A nanobody against a bacterial ester cyclase

The starting design was a nanobody of 117 residues, modelled against a bacterial ester cyclase with all three CDR loops and part of its framework touching the enzyme.

Target sequence: MHPNEMLVRRWFQEVWNERRLEAADELLCEDCAATDLHSGAGRSREEMKQLCTRLQQAIPDITFTVEEVLAADDRVALRWRARGSAAGPAGPVPVDIGGLSFAHIEGGRATRIWDAWDKLGLLQQLGHIPRELDPAAML

Starting nanobody: QVQLVESGGGLVQPGGSLRLSCAASRSISNIEYAGWYRQAPGKERESVASHLPGGITYYADSVKGRFTISRDNAKNTVYLQMNSLKPEDTAVYYCTTLDLDKFEYSWGQGTQVTVSS

Computed backbone of the complex, before any changes:
């Protein structure tokens, strides 16, 4: 297994699944920048730890599965899923959301991360917007 | 966490109007979703109106053309303008916001709307 593939698998398993936030200090550079491609929001390593905490508070049973990883040199691309039970309008709602990430890794630590995940699908699964959308309404 | 407080409910005659307000305890300018739900006695809570980035809105079929969702980011407030009210609009109305970048999901405690002669 490529070392950089192992790094991204540890990131999801140790930090996001097992809540070992201190592992982020081993896996991400201090000045690591993570970008949400949908909103353009940038996050520091410490902001990623805060995000992990808030997600686990919102969806306490959230579990991430790494589906496929392509690692070459200092670059990693992966697809993943997140599953759990979110609080919905009429009680708990199962959610199952796919995502893609791209990362630059130097010296055994991530330096840049780009994430895209199905925010629209989450809103649909929560019942906040219709599952069948009028494309004109999205414009 | 964001706290949401609804106001503006009350008793109104059929054909009347009400404007509901949902005050947020801090900035809502970066949220992905704000919405209004309602729950009538003996029924499940249902979506009424949704407000997404870019001014995109959705409405339940039963309220289209009568209700308008809006927000004022300077006042951290989400509004529901309710016109041509009908007895079947009688419900507790709830405000909700979802910030997907911060994973903050909030609900208000609700405000009663009663449409009766």
């Amino acid at each position: 297994m490529h070392p950089n593939e192992m790094l991204v698998r540890r990131w999801f398993q140790e930090v996001w699944n097992e809540r070992r936030l201190e592992a982020a200090d081993e896996l991400l550079c201090e000045d690591c920048a993570a970008t949400d491609l949908h909103s353009g929001a940038g996050r520091s390593r410490e902001e990623m730890k805060q995000l992990c905490t808030r997600l686990q508070q919102a969806i306490p049973d959230i579990t991430f599965t790494v589906e496929e990883v392509l690692a070459a040199d200092d670059r990693v691309a992966l697809r993943w899923r997140a599953r759990g039970s979110a609080a919905g309008p009429a009680g708990p709602v199962p959610v199952d959301i796919g995502g893609l990430s791209f990362a630059h890794i130097e010296g055994g630590r991530a330096t840049r991360i780009w994430d895209a995940w199905d925010k629209l699908g989450l809103l649909q699964q929560l019942g906040h917007i219709p599952r069948e959308l009028d494309p004109a309404a999205m414009l | 966490q964001v706290q949401l407080v609804e106001s503006g409910g009350g008793l109104v005659q059929p054909g009347g109007s009400l404007r509901l307000s949902c005050a947020a305890s801090r900035s809502i300018s970066n949220i992905e979703y704000a919405g209004w739900y309602r729950q009538a006695p003996g029924k499940e809570r249902e979506s009424v109106a949704s407000h997404l980035p870019g001014g995109i809105t959705y409405y339940a079929d039963s309220v289209k053309g009568r209700f308008t969702i809006s927000r004022d980011n300077a006042k951290n407030t989400v509004y529901l303008q309710m016109n041509s009210l009908k007895p079947e609009d009688t419900a507790v109305y709830y405000c909700t916001t979802l910030d997907l970048d911060k994973f903050e999901y909030s609900w208000g405690q609700g405000t009663q709307v009663t449409v009766s002669s």

Numbering runs sequentially along each chain and follows no antibody scheme. The nanobody's Y33, Y37, S50 and Y105 gathered around target H128, each making a hydrogen bond to it, while Y58 in CDR2 lay further along the same target loop. In CDR3, L100 and F103 leaned on target W117 and nearby leucines, and D101 formed salt bridges with target R43 and K119. Every structure and binding outcome here comes from a computed prediction, and none was measured.

The first variant was Y58F, at a tyrosine that rested on target I129, P130, L133 and A137. Predicted binding was stronger, and this became the working design. The phenylalanine kept target I129, P130 and L133, and touched M138 in place of A137. This patch is nonpolar, so it probably suited a ring without a hydroxyl.

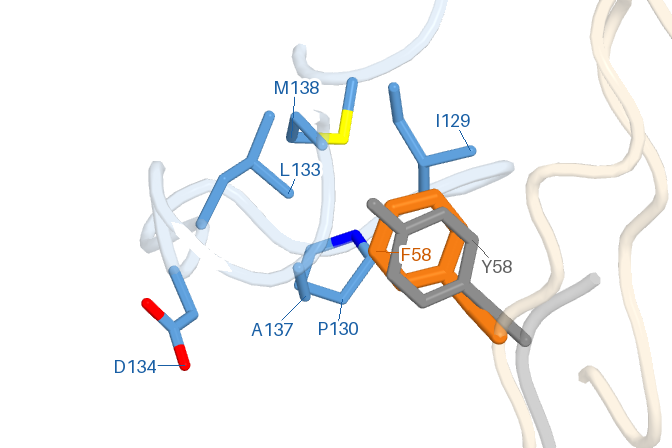
Y58F beside target I129, P130, L133 and M138, with the old side chain in gray, the new one in orange and target residues in blue. Each close-up shows one of several predicted models, with close polar atoms joined by dashes; the description keeps to bonds found in a majority of the models.

Next came Y33D+F103L. In CDR1, Y33 lay against target L123 and H128 and hydrogen-bonded to the histidine, while F103 in CDR3 touched target L51, L55 and W117. The pair was predicted to weaken binding greatly and was dropped. The complex could not be modelled reliably, so there were no new contacts to read, and this result alone could not divide the blame.

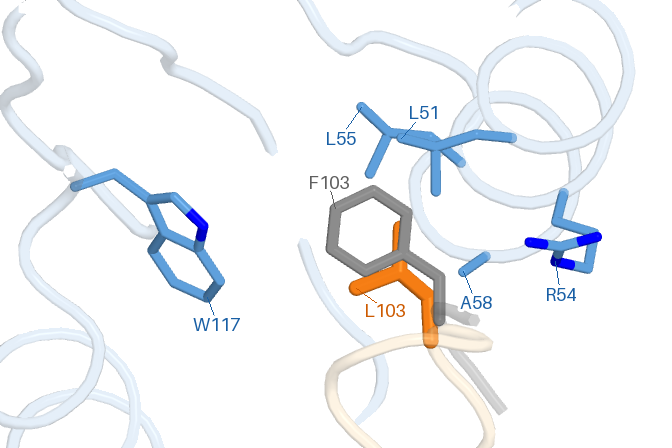
F103L among target L51, R54, L55 and W117.

Y33D was then tried alone, removing the same ring from target L123 and H128. It was a poorer predicted binder than the working design. Aspartate still touched target H128 but lost the hydrogen bond and L123, probably being too short and polar for the site. Since the double mutation had fared worse, F103L likely added damage of its own.

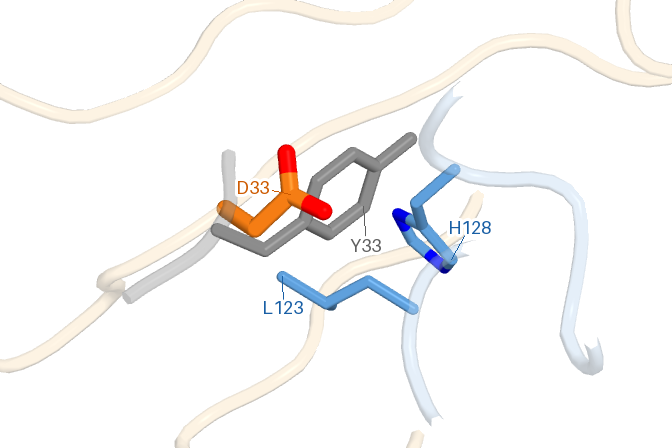
Y33D with target L123 and H128.

P53K changed a CDR2 proline that had no lasting contact with the target. The mutation was predicted to strengthen binding and joined the working design. Lysine found no regular partner either, and the neighbouring binder residue L52 lost its packing against target I129. The contacts did not explain the gain.

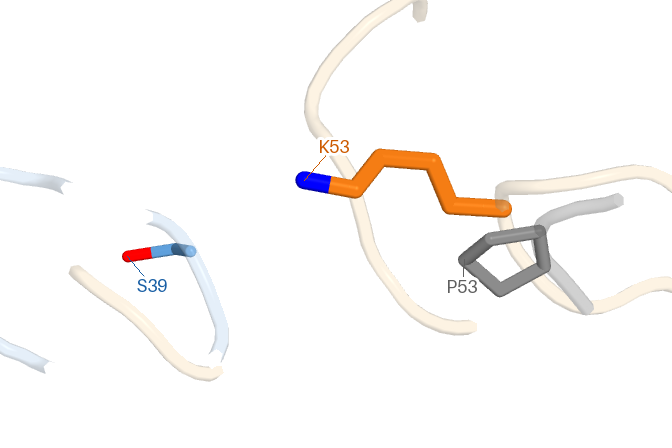
P53K shown with target S39.

K102R+Y105E altered CDR3, where K102 bonded through its backbone to target R54, and Y105 both leaned on target H128 and hydrogen-bonded to it. This was a better predicted binder, and both mutations were carried forward. Arginine kept the backbone bond and added packing against target R54, while glutamate kept a hydrogen bond to target H128 without the ring's packing. Either the extra contact or a charged partner for the histidine may have helped, but the two were not tested apart.

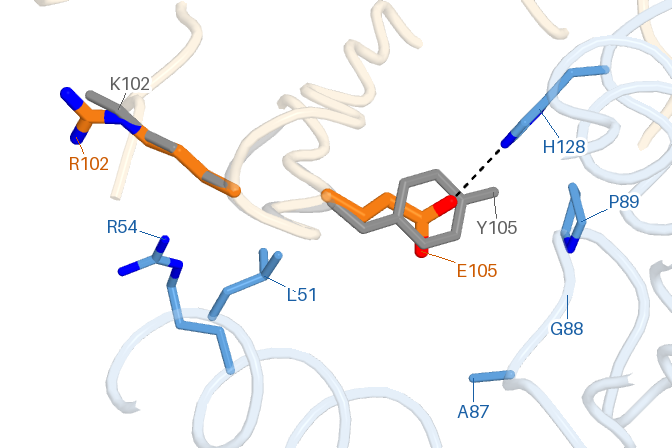
K102R+Y105E with target R54, P89 and H128.

F58R put a positive charge where phenylalanine covered target I129, P130, L133 and M138. Predicted binding was much weaker, so the phenylalanine stayed. Arginine held only target P130 and L133, and a new salt bridge between binder E104 and target R54 did not make up the difference. A flexible, charged side chain was probably a poor cover for this greasy surface.

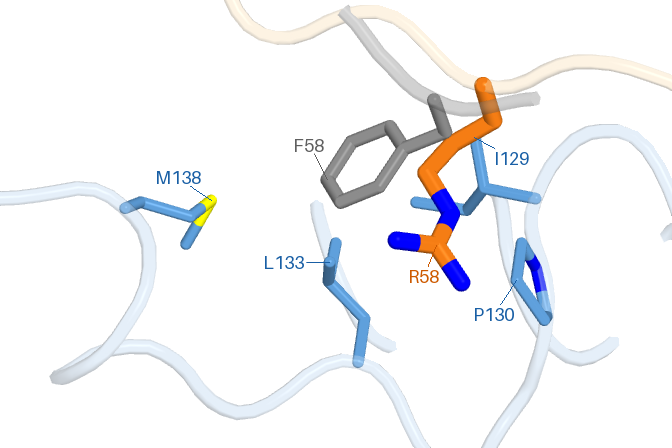
F58R against target I129, P130, L133 and M138.

Y33L replaced the tyrosine on target L123 and H128 with an aliphatic side chain. It was predicted to weaken binding and was set aside. Leucine touched both residues but could not make the hydrogen bond, and binder R102 lost its backbone bond to target R54. Nonpolar contact alone apparently did not stand in for tyrosine.

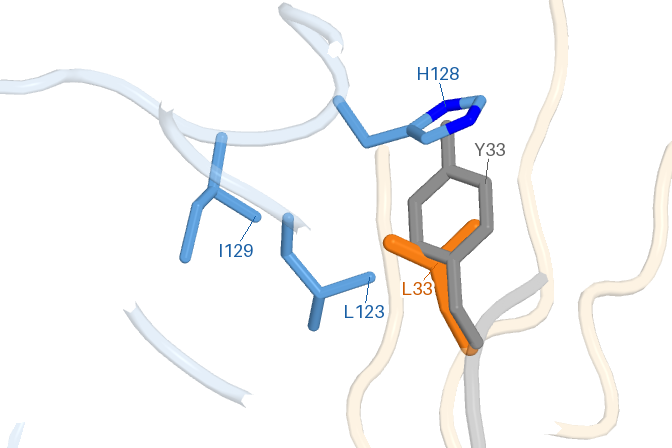
Y33L beside target L123, H128 and I129.

In E32N+F58Y, one mutation replaced a CDR1 glutamate that by now hydrogen-bonded to target H38. The other returned the hydroxyl to the ring lying on target I129, P130, L133 and M138. The result was a poorer predicted binder, and neither was kept. Asparagine lost the bond and only grazed target K119, while tyrosine lost target M138. That agreed with the earlier preference for phenylalanine, though E32N may also have contributed.

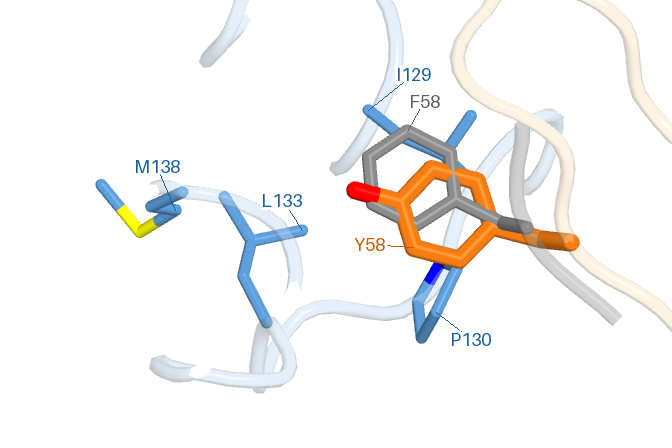
F58Y with target I129, P130, L133 and M138.

Y33T offered a hydroxyl on a much smaller side chain where tyrosine had met target L123 and H128. Predicted binding was far weaker than for the working design. Threonine kept both contacts and even the hydrogen bond, but binder Y37 lost its packing and its bond to target H128. The large ring may therefore have helped hold the histidine where other binder residues could reach it.

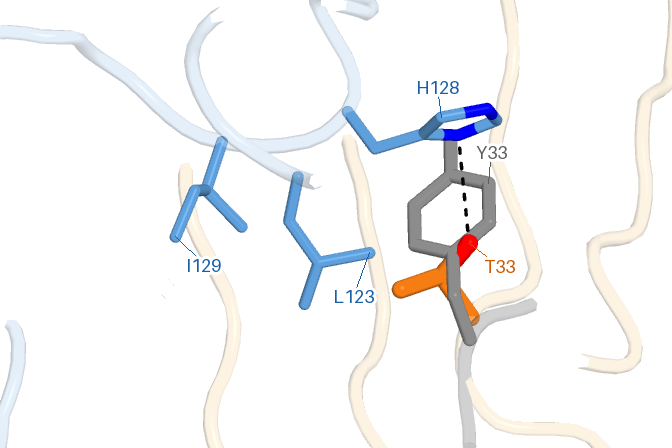
Y33T near target L123, H128 and I129.

With Y33M, a long, flexible side chain took the ring's place against target L123 and H128. This variant was a poorer predicted binder and was discarded. Methionine touched both without a hydrogen bond, and target L123 traded its contact with binder L100 for one with binder L52. As with leucine, the side chain seemed to do only part of the tyrosine's job.

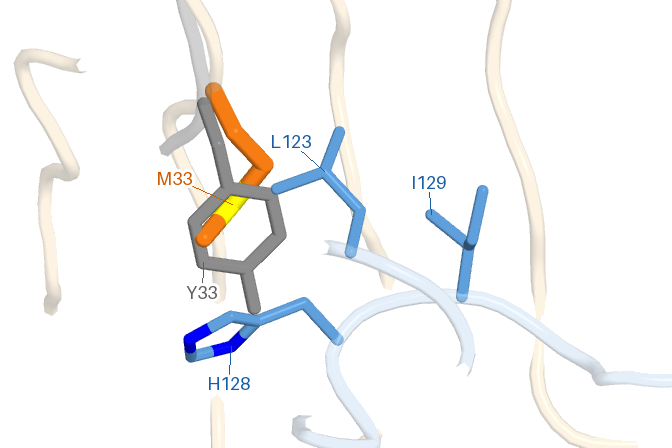
Y33M alongside target L123, H128 and I129.

L52K changed a CDR2 leucine that only brushed target L120, L123 and I129. Predicted binding was weaker, and leucine was retained. Lysine actually packed against all three, and binder Y33 gained target I129. The cost of bringing a charge among nonpolar side chains probably outweighed the added contact.

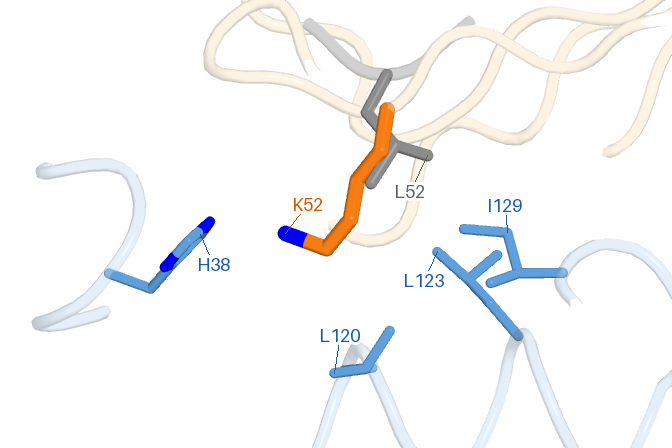
L52K among target L120, L123 and I129.

Y33G removed altogether the side chain that sat on target L123 and H128. It was predicted to weaken binding sharply and was not adopted. Glycine made no persistent contact, binder Y37 lost its hydrogen bond to target H128, and binder D101 lost its bond to target S39. Despite a few new contacts elsewhere, the gap seemed to unsettle the wider interface.

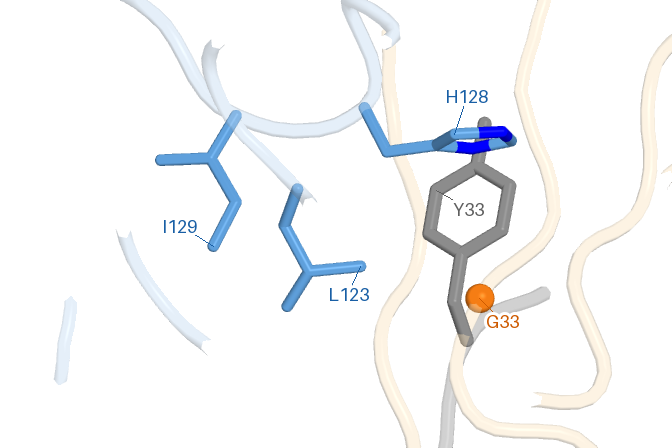
Y33G with target L123, H128 and I129.

F103G took away the CDR3 ring that lay against target L51, L55 and W117. Predicted binding was weaker, leaving the working design unchanged. Glycine made only glancing contact with target L51 and R54, and binder L100 slipped off target L123. Binder E104 gained a salt bridge to target R54, which apparently could not repay the lost hydrophobic packing.

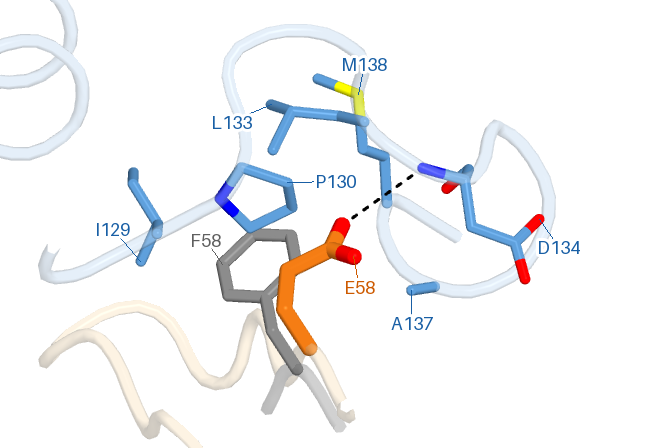
F58E beside target P130, L133 and D134.



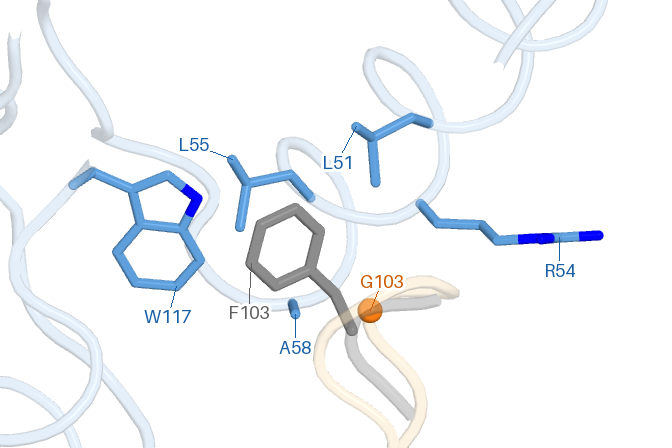
F103G among target L51, R54, L55 and W117.

Just before F103G, and from the same working design, F58E had placed a negative charge where the ring covered target I129, P130, L133 and M138. It was a poorer predicted binder and was dropped. Glutamate kept target P130 and L133 and bonded to the backbone of D134, but lost I129 and M138. With either charge, incomplete cover of the patch was a likely cause.

Y33S+F58V shrank both the tyrosine on target L123 and H128 and the phenylalanine on target I129, P130, L133 and M138. Predicted binding was much weaker, and the pair was rejected. Serine kept its contact and bond with target H128 but lost L123, while valine reached only target P130 and M138. The nanobody shifted, and its Y37 lost a bond to the backbone of target G127. Losing both rings probably loosened its seating, though neither mutation was tested alone.

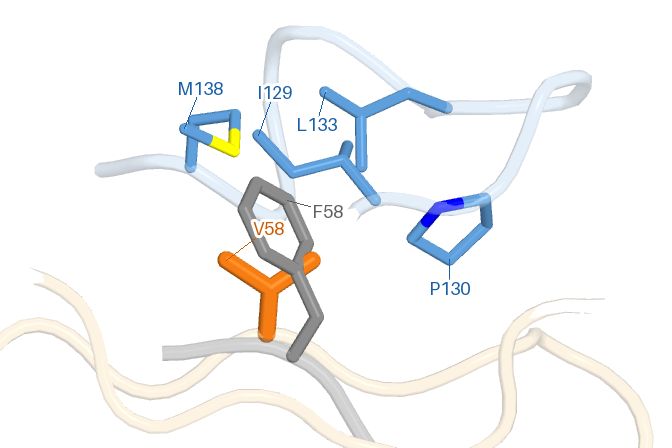
F58V against target I129, P130, L133 and M138.

The best design overall was P53K+Y58F+K102R+Y105E, a far better predicted binder than the start, with a confidently modelled interface.

Final nanobody: QVQLVESGGGLVQPGGSLRLSCAASRSISNIEYAGWYRQAPGKERESVASHLKGGITFYADSVKGRFTISRDNAKNTVYLQMNSLKPEDTAVYYCTTLDLDRFEESWGQGTQVTVSS

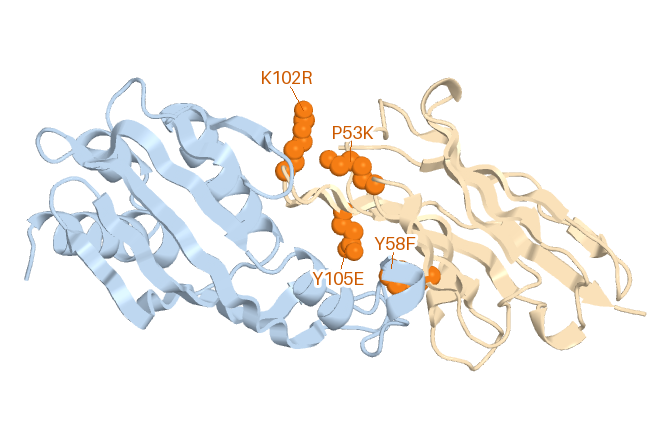
The whole final complex, with the target in pale blue, the binder in pale orange and side chains that differ from the start as orange spheres.

The predictions favor a binder that surrounds target H128 with hydrogen bonds, here from Y33, Y37, S50 and E105, and covers the nearby nonpolar surfaces with rings. Tyrosine at binder position 33 beat every replacement tried, probably by supplying both bulk and a hydrogen bond. Phenylalanine is favored at binder position 58, over target I129, P130, L133 and M138, and at position 103, against target L51, L55 and W117. The binder's L100 and D101 supply further packing and salt bridges, though neither was varied. Its K53 is favored for reasons the contacts do not show, and R102 and E105 as a pair. The predictions argue against shrinking the three rings or putting charge on the nonpolar surfaces facing binder positions 52 and 58, even when new contacts appear.